The target is the bifunctional (p)ppGpp synthetase/guanosine-3',5'-bis(diphosphate) 3'-pyrophosphohydrolase from a Spirochaetales bacterium.

Target sequence: MWNPDLYSDTLYFAASAHEGQFVPGKTYSYVVHLVDVCMEAMRAAILEELEDPNLAMQCALLHDTLEDTAVTYEILLDRFGRDVANGVRALSKKPELPHTRKVLEEYLRELAAQKREVRIVKLADRIVNLREPPAHWDIEKRKEYLEESRLILKFLKKTSPLLESRLNDKIYAYKRYIQE

Starting minibinder: QFSLGDFFSSPDAFRAVIREKLERLLANNPSDGEEKREAIEALLARDDFADALRVYRELRREFRPYS

The two are predicted to dock like this:
């Protein structure tokens, strides 16, 4: 069973780390994205009886701290322990590597080897992000994002029937933002 | 008020982390981000850490738009 005090402690840490950050193209806090991802991940973790719902919860709230904030792996390790720190690191892309199909597939292959609780966070994150794209994205960027979403679904098969079904539906619906 | 003290022992520790993140981000495309690198360094020099992080996030979106 998940721990609500752990949720609050983790949320307040994440909110502090993301202070002053907004959802891209929106006027509301990035915290909205974090709690949306956490809601999707926790719903799946509970309904599908994952072994460690707290790990899914914490990784969802923290999943962008290494990429978007001054938080480091060592800070996560000291504050939340190895499983959380390693999960968040696995969810984080390596910025020094080029943005190519090969690098993306290696990232997804490594992520596919993670605990189920970590893998569902990636599915949840993409489900939330496949809502209306930022207004400044052209059609080519939207198409690239959709193809990336298909690769996520492919590499993370047999992770969560619920989230895989939801992601598939979001991929289908996203085509409306690509049509001319 | 955002507090850097929640995560770091000193302003120098924060600057070091931002510089490391910036170097990793620009490793593939060092010339493409030079203006923003200079802007971030100027902000760090003035201890405008919130703005330095904001500019870093903007630069990251130019190279990695789909995090």
């Amino acid at each position: 069973m998940w721990n609500p005090d752990l949720y609050s402690d983790t949320l307040y840490f994440a909110a502090s780390a993301h202070e002053g950050q907004f959802v891209p193209g929106k006027t509301y806090s990035y915290v909205v994205h974090l709690v949306d991802v956490c809601m999707e991940a926790m719903r799946a973790a509970i309904l599908e009886e994952l072994e460690d719902p707290n790990l899914a919860m914490q990784c969802a709230l923290l999943h962008d701290t290494l990429e978007d904030t001054a938080v480091t792996y060592e800070i996560l390790l000291d504050r939340f322990g190895r499983d959380v720190a390693n999960g968040v690191r696995a969810l984080s892309k390596k910025p020094e590597l080029p943005h190519t199909r090969k690098v993306l597939e290696e990232y997804l292959r490594e992520l596919a080897a993670q605990k189920r609780e970590v893998r569902i966070v990636k599915l949840a994150d993409r489900i939330v992000n496949l809502r209306e794209p930022p207004a400044h994205w052209d059609i080519e960027k939207r198409k690239e994002y959709l193809e990336e979403s298909r690769l996520i679904l492919k590499f993370l098969k047999k992770t969560s029937p619920l989230l895989e079904s939801r992601l598939n539906d979001k991929i289908y619906a996203y085509k409306r933002y690509i049509q001319e | 008020q955002f507090s850097l003290g929640d995560f770091f022992s000193s302003p120098d520790a924060f600057r070091a982390v931002i510089r490391e993140k910036l170097e990793r981000l620009l490793a593939n495309n060092p010339s493409d981000g030079e203006e923003k690198r200079e802007a971030i360094e100027a902000l760090l020099a003035r201890d405008d850490f919130a703005d330095a992080l904001r500019v870093y996030r903007e630069l990251r979106r130019e190279f990695r738009p789909y995090s």

All structures and binding effects here are computed predictions of the interface, not measurements.

Trial 1 combines K21Q, N28Q, F63W and R64K, and comes out far behind the start in the prediction. In the starting binder, K21 on helix 1 hydrogen-bonds to the backbone of target L66, T69 and V71, while loop residue N28 bonds to that of target L97. The variant cannot be placed reliably, but a shorter, neutral glutamine would plausibly struggle to replace lysine's bonds.

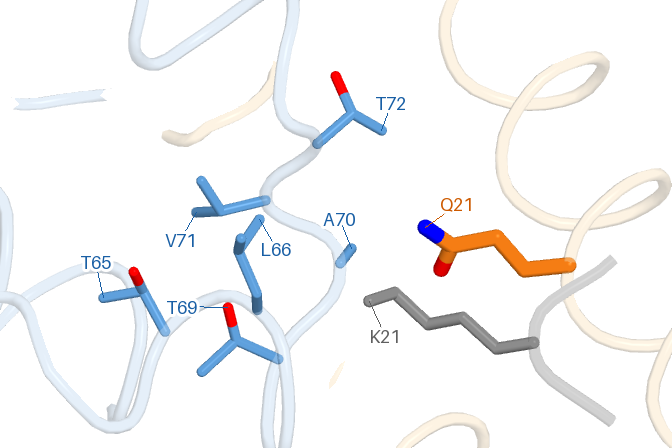
K21Q near target L66, T69 and V71, with the old side chain gray, the new one orange and target residues blue. Throughout, dashed lines are the polar contacts of just the one model drawn; a bond that most other predictions lack is treated as absent in the text.

Trial 2, Y56F alone, is predicted to boost binding and becomes the best design so far. With or without its hydroxyl, this helix 3 ring only grazes target E67, and elsewhere binder Y66 loses contact with target K141. The contacts don't explain the gain.

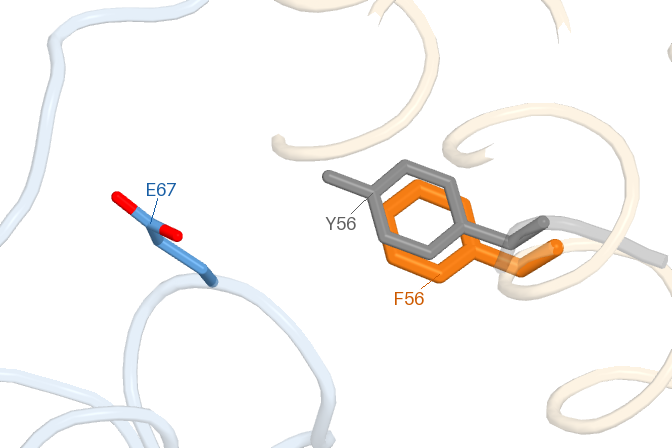
Y56F beside target E67.

In trial 3, K21A, L25I, R60L and R64Q are predicted to diminish binding sharply, and are dropped. No dependable binding position emerges. Alanine cannot make K21's hydrogen bonds, and leucine cannot form the salt bridges from R60, on helix 3, to target E67 and D68. Either loss could matter, as could disturbing R64's bonds to the target backbone at K94 and L97.

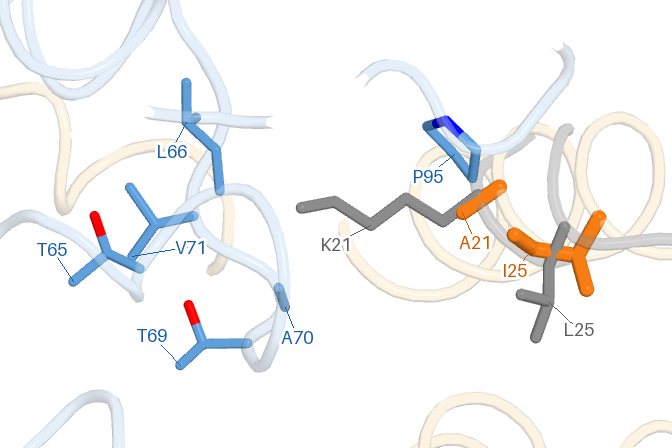
K21A and L25I overlaid on the earlier pose, near target L66, T69, V71 and P95.

Trial 4 tries F2R, V17L, A27K and L53I, which land far behind in the prediction and are discarded. Beforehand, helix 1 residues V17 and A27 rest against target A70/T72 and E96 respectively, and L53 on helix 3 meets target T69. Reshaping these contacts may spoil the fit, though the variant's placement is too uncertain to tell.

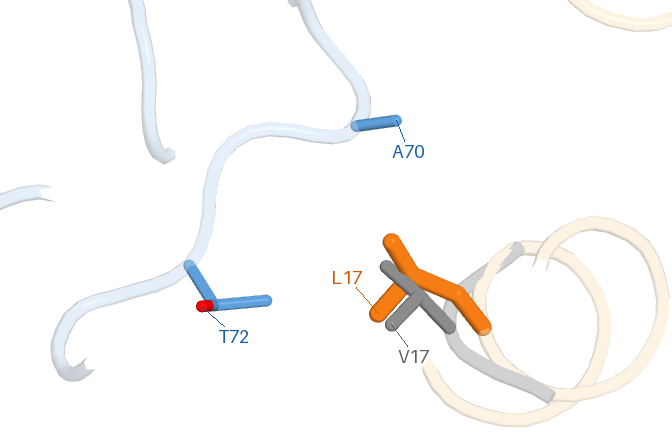
V17L beside target A70 and T72.

With the loop swaps L4W and Y66H, trial 5 comes out ahead in the prediction, and both carry forward. L4 has no consistent partner, whereas W4 lies against target A17, A70 and V71. H66 gives up tyrosine's packing against target W137 and Y145 in this model. The surface buried by tryptophan may outweigh that loss, but neither swap is tested alone.

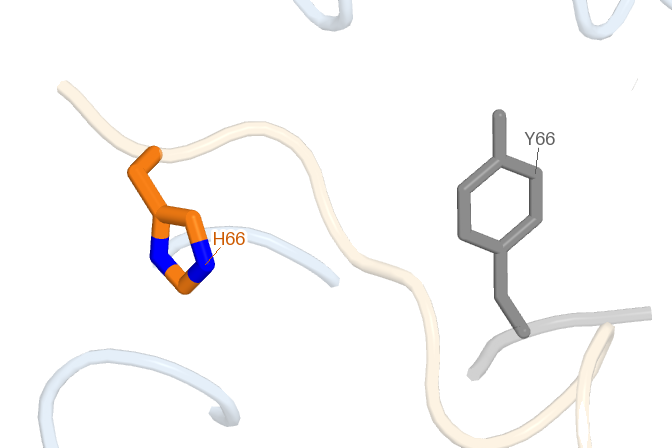
Y66H, with the old binder overlaid on the new pose and no target residue close enough to draw.

Trial 6 brings F7M, F8Y, R24K and L53V, and predicted binding drops steeply, so none stays. On helix 1, K24 lacks arginine's salt bridge to target E96 and its packing against P95. The shorter V53 hardly reaches target T69. Loop residues M7 and Y8 both still meet target I75, which suggests the damage lies more with the helix swaps.

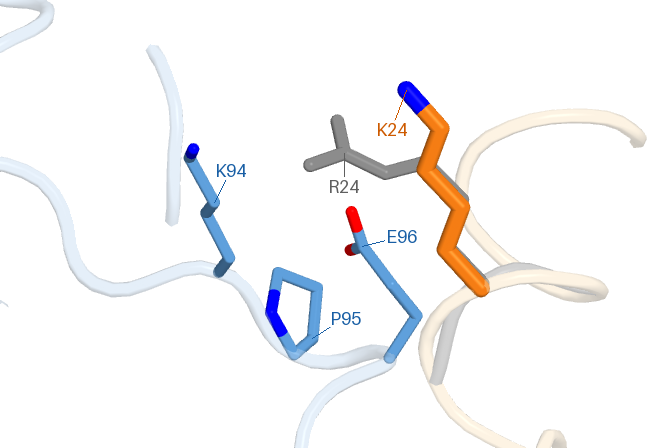
R24K near target K94, P95 and E96.

Trial 7 makes I18M, E38R, R64F and S67H, a set that is predicted to boost binding and is kept. Two previously unengaged positions in the binder's tail find partners: F64 sits against target P95 and H99, and H67 hydrogen-bonds to the target's acidic D64 and E67. These look like the useful changes, since M18 touches target A70 just as isoleucine does, and R38 on helix 2 makes no lasting contact.

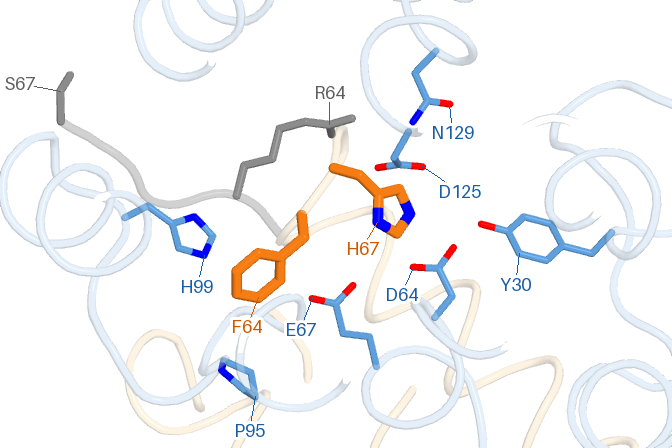
S67H and R64F near target D64, E67, P95 and H99, with the old binder overlaid on the new pose.

R61Q and F64E, in trial 8, leave predicted binding about level, so the best design so far stands. Position 61 on helix 3 only skims the target either way. E64 loses the ring's packing against target P95 and merely brushes H99, so phenylalanine here appears dispensable.

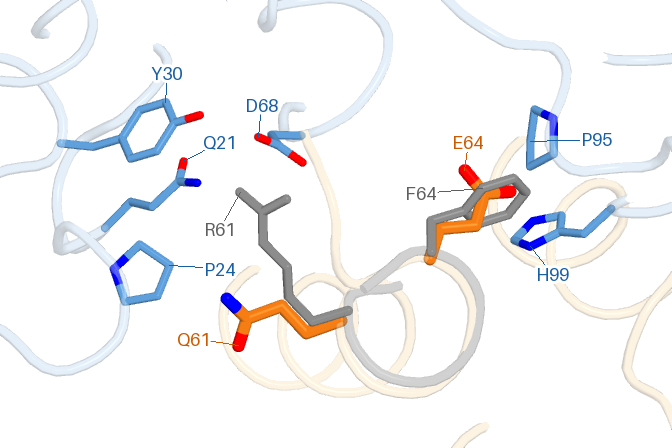
F64E and R61Q near target Q21, P24, P95 and H99.

Trial 9 pairs M18Q with A27R, both on helix 1, and falls far behind in the prediction. M18 and A27 lie against target A70 and E96 respectively, but the variant finds no reliable placement and is set aside. A polar amide may suit the target alanine's methyl group poorly, or arginine may crowd the interface.

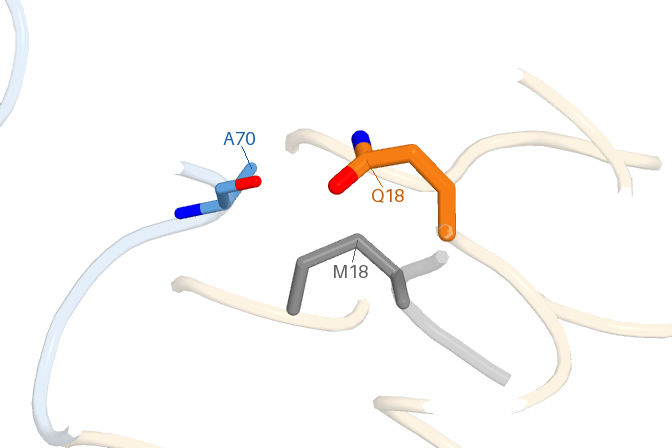
M18Q beside target A70.

For trial 10, F7L, A16R, H66Y and H67S make little predicted difference and are not adopted. L7 keeps target F13 and I75 but loses S16, A17 and V71, while S67 gives up histidine's hydrogen bonds. H66 by now touches target W137 and Y145, and Y66 adds target P134. That addition, with new contacts from binder F2 to target F13 and S16, may offset the losses.

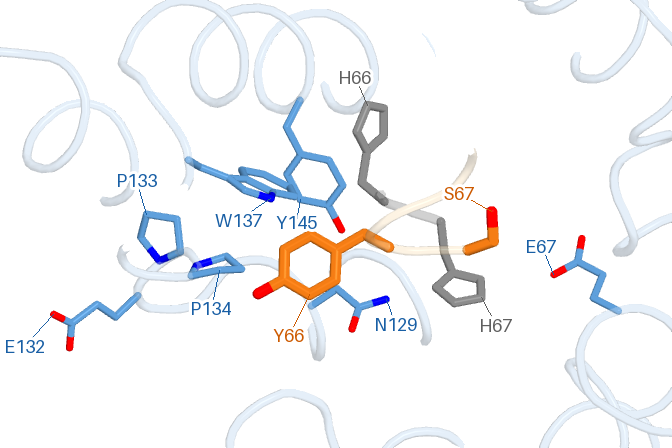
H66Y and H67S near target E67, P134, W137 and Y145.

Trial 11, A27K with L53W, is predicted to diminish binding, and neither is retained. K27 still meets target E96, and W53 spreads beyond target T69 onto D68 and A70. Meanwhile binder W4 loses target A17 and A70, which binder F2 picks up. The bulky ring at 53 may be displacing its neighbors.

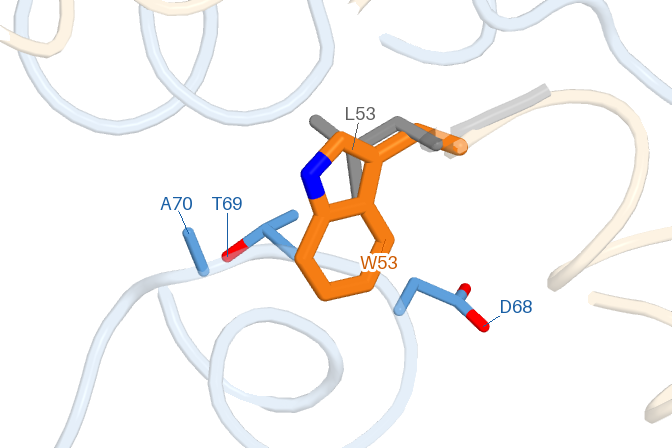
L53W beside target D68, T69 and A70.

Trial 12 introduces R57L, R61K, P65V and H67I, comes out far behind in the prediction, and is dropped. R57 on helix 3 hydrogen-bonds to target Q21 and the backbone of A17 and D68, whereas leucine can only pack there. I67 also loses histidine's bonds, but a similar loss is tolerated in trial 10, making R57L the likelier cause.

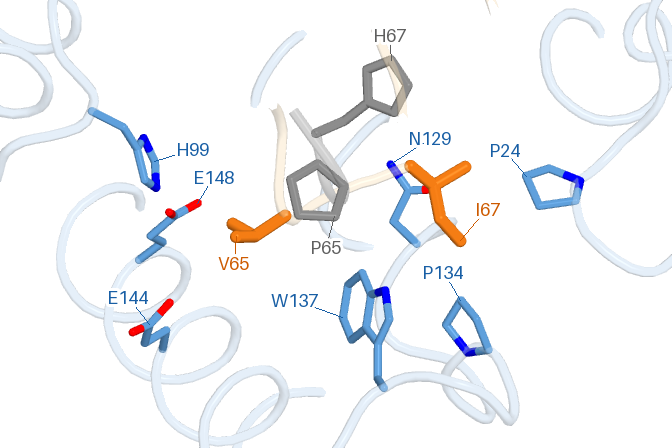
H67I and P65V near target N129, W137 and E144, with the old binder overlaid on the new pose.

In trial 13, K21A, R57K, F63L and H66A greatly diminish predicted binding and go no further. The variant has no trustworthy placement. It loses K21's bonding group and the H66 ring that meets target W137 and Y145. Lysine at 57 preserves the charge, but probably cannot span as many partners as arginine's broad guanidinium group.

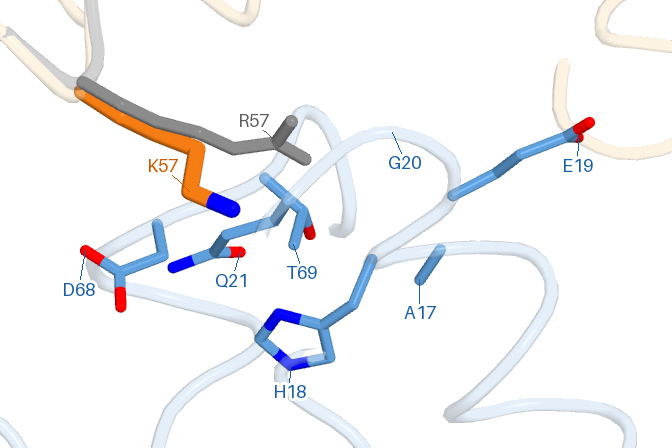
R57K overlaid on the earlier pose, near target A17, Q21 and D68.

Trial 14 is D6E, which is roughly a tie in the prediction, so D6 stays. Neither acid makes a consistent target contact from this loop position, which may be why the extra length matters little.

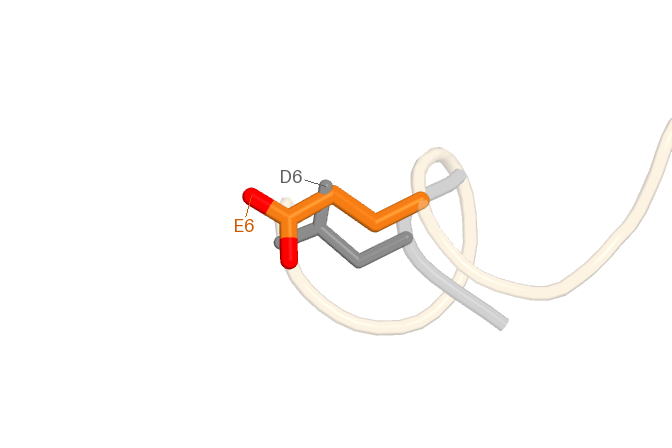
D6E, with no target residue close enough to draw.

Trial 15 combines S3P, E23A, N29R and L53M, comes out ahead in the prediction, and becomes the best design so far. Two loop positions join the interface: P3 nestles against target S16 and E19, and the long R29 hydrogen-bonds to the target backbone at P95 and L97. Flexible M53 keeps target T69, and A23 has no regular partner. Binder D6 also gains a bond to target S16, while binder W4 and F7 shed some packing. The new loop contacts may explain the gain, though no swap is isolated.

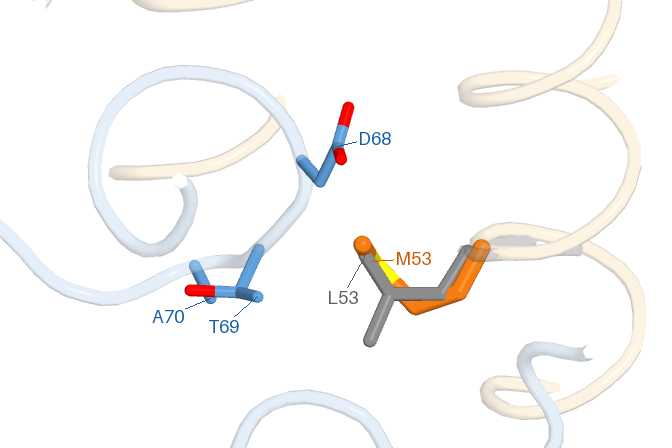
L53M beside target D68, T69 and A70.

With F7Y, L25Q, M53F and R57H, trial 16 is predicted to diminish binding heavily and is not kept. H57 still touches target Q21 but makes none of arginine's hydrogen bonds, echoing trial 12. Y7 gains a bond to target R79, yet binder P3 and D6 lose their contacts, so a shifted N-terminal loop may contribute too.

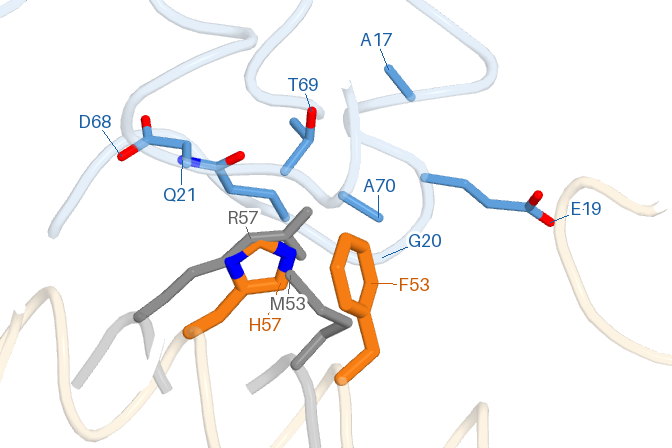
R57H and M53F near target A17, E19, Q21, D68 and T69.

The overall best is the trial 15 design, far ahead of the start in the prediction. It carries S3P, L4W, I18M, E23A, N29R, E38R, L53M, Y56F, R64F, Y66H and S67H.

Final sequence: QFPWGDFFSSPDAFRAVMREKLARLLANRPSDGEEKRRAIEALLARDDFADAMRVFRELRREFFPHH

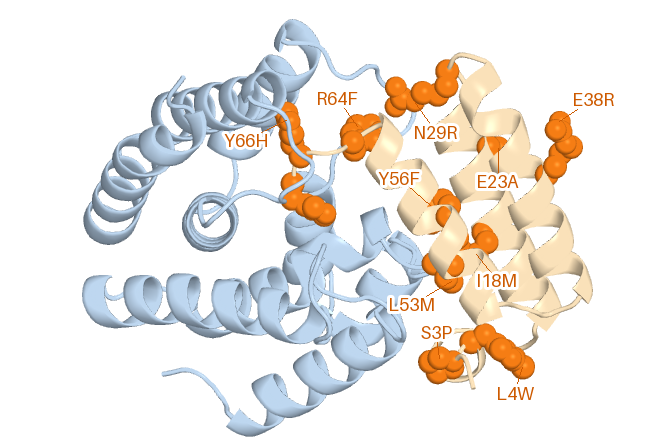
The final complex, with the target pale blue, the binder pale orange and side chains that differ from the start as orange spheres.

The predictions favor long, positively charged side chains that reach the target's backbone and acids: binder K21 for target L66, T69 and V71, R57 for target A17, E19, Q21 and D68, R60 for target E67 and D68, and R24 for target E96. Every trial replacing one falls far behind, even with lysine for arginine, though always alongside other swaps.

Around these, they favor nonpolar binder residues at 7, 8, 14, 17 and 18 over the target's F13/A70/I75 patch, and leucine or methionine at 53 against target T69. The loops offer room to add contacts, as with P3, R29 and H67, and positions 64, 66 and 67 tolerate some variety. Beta-branched or aromatic residues at 53, long basic ones at 27 and glutamine at 18 appear only in combinations predicted to bind less well, so they are best avoided.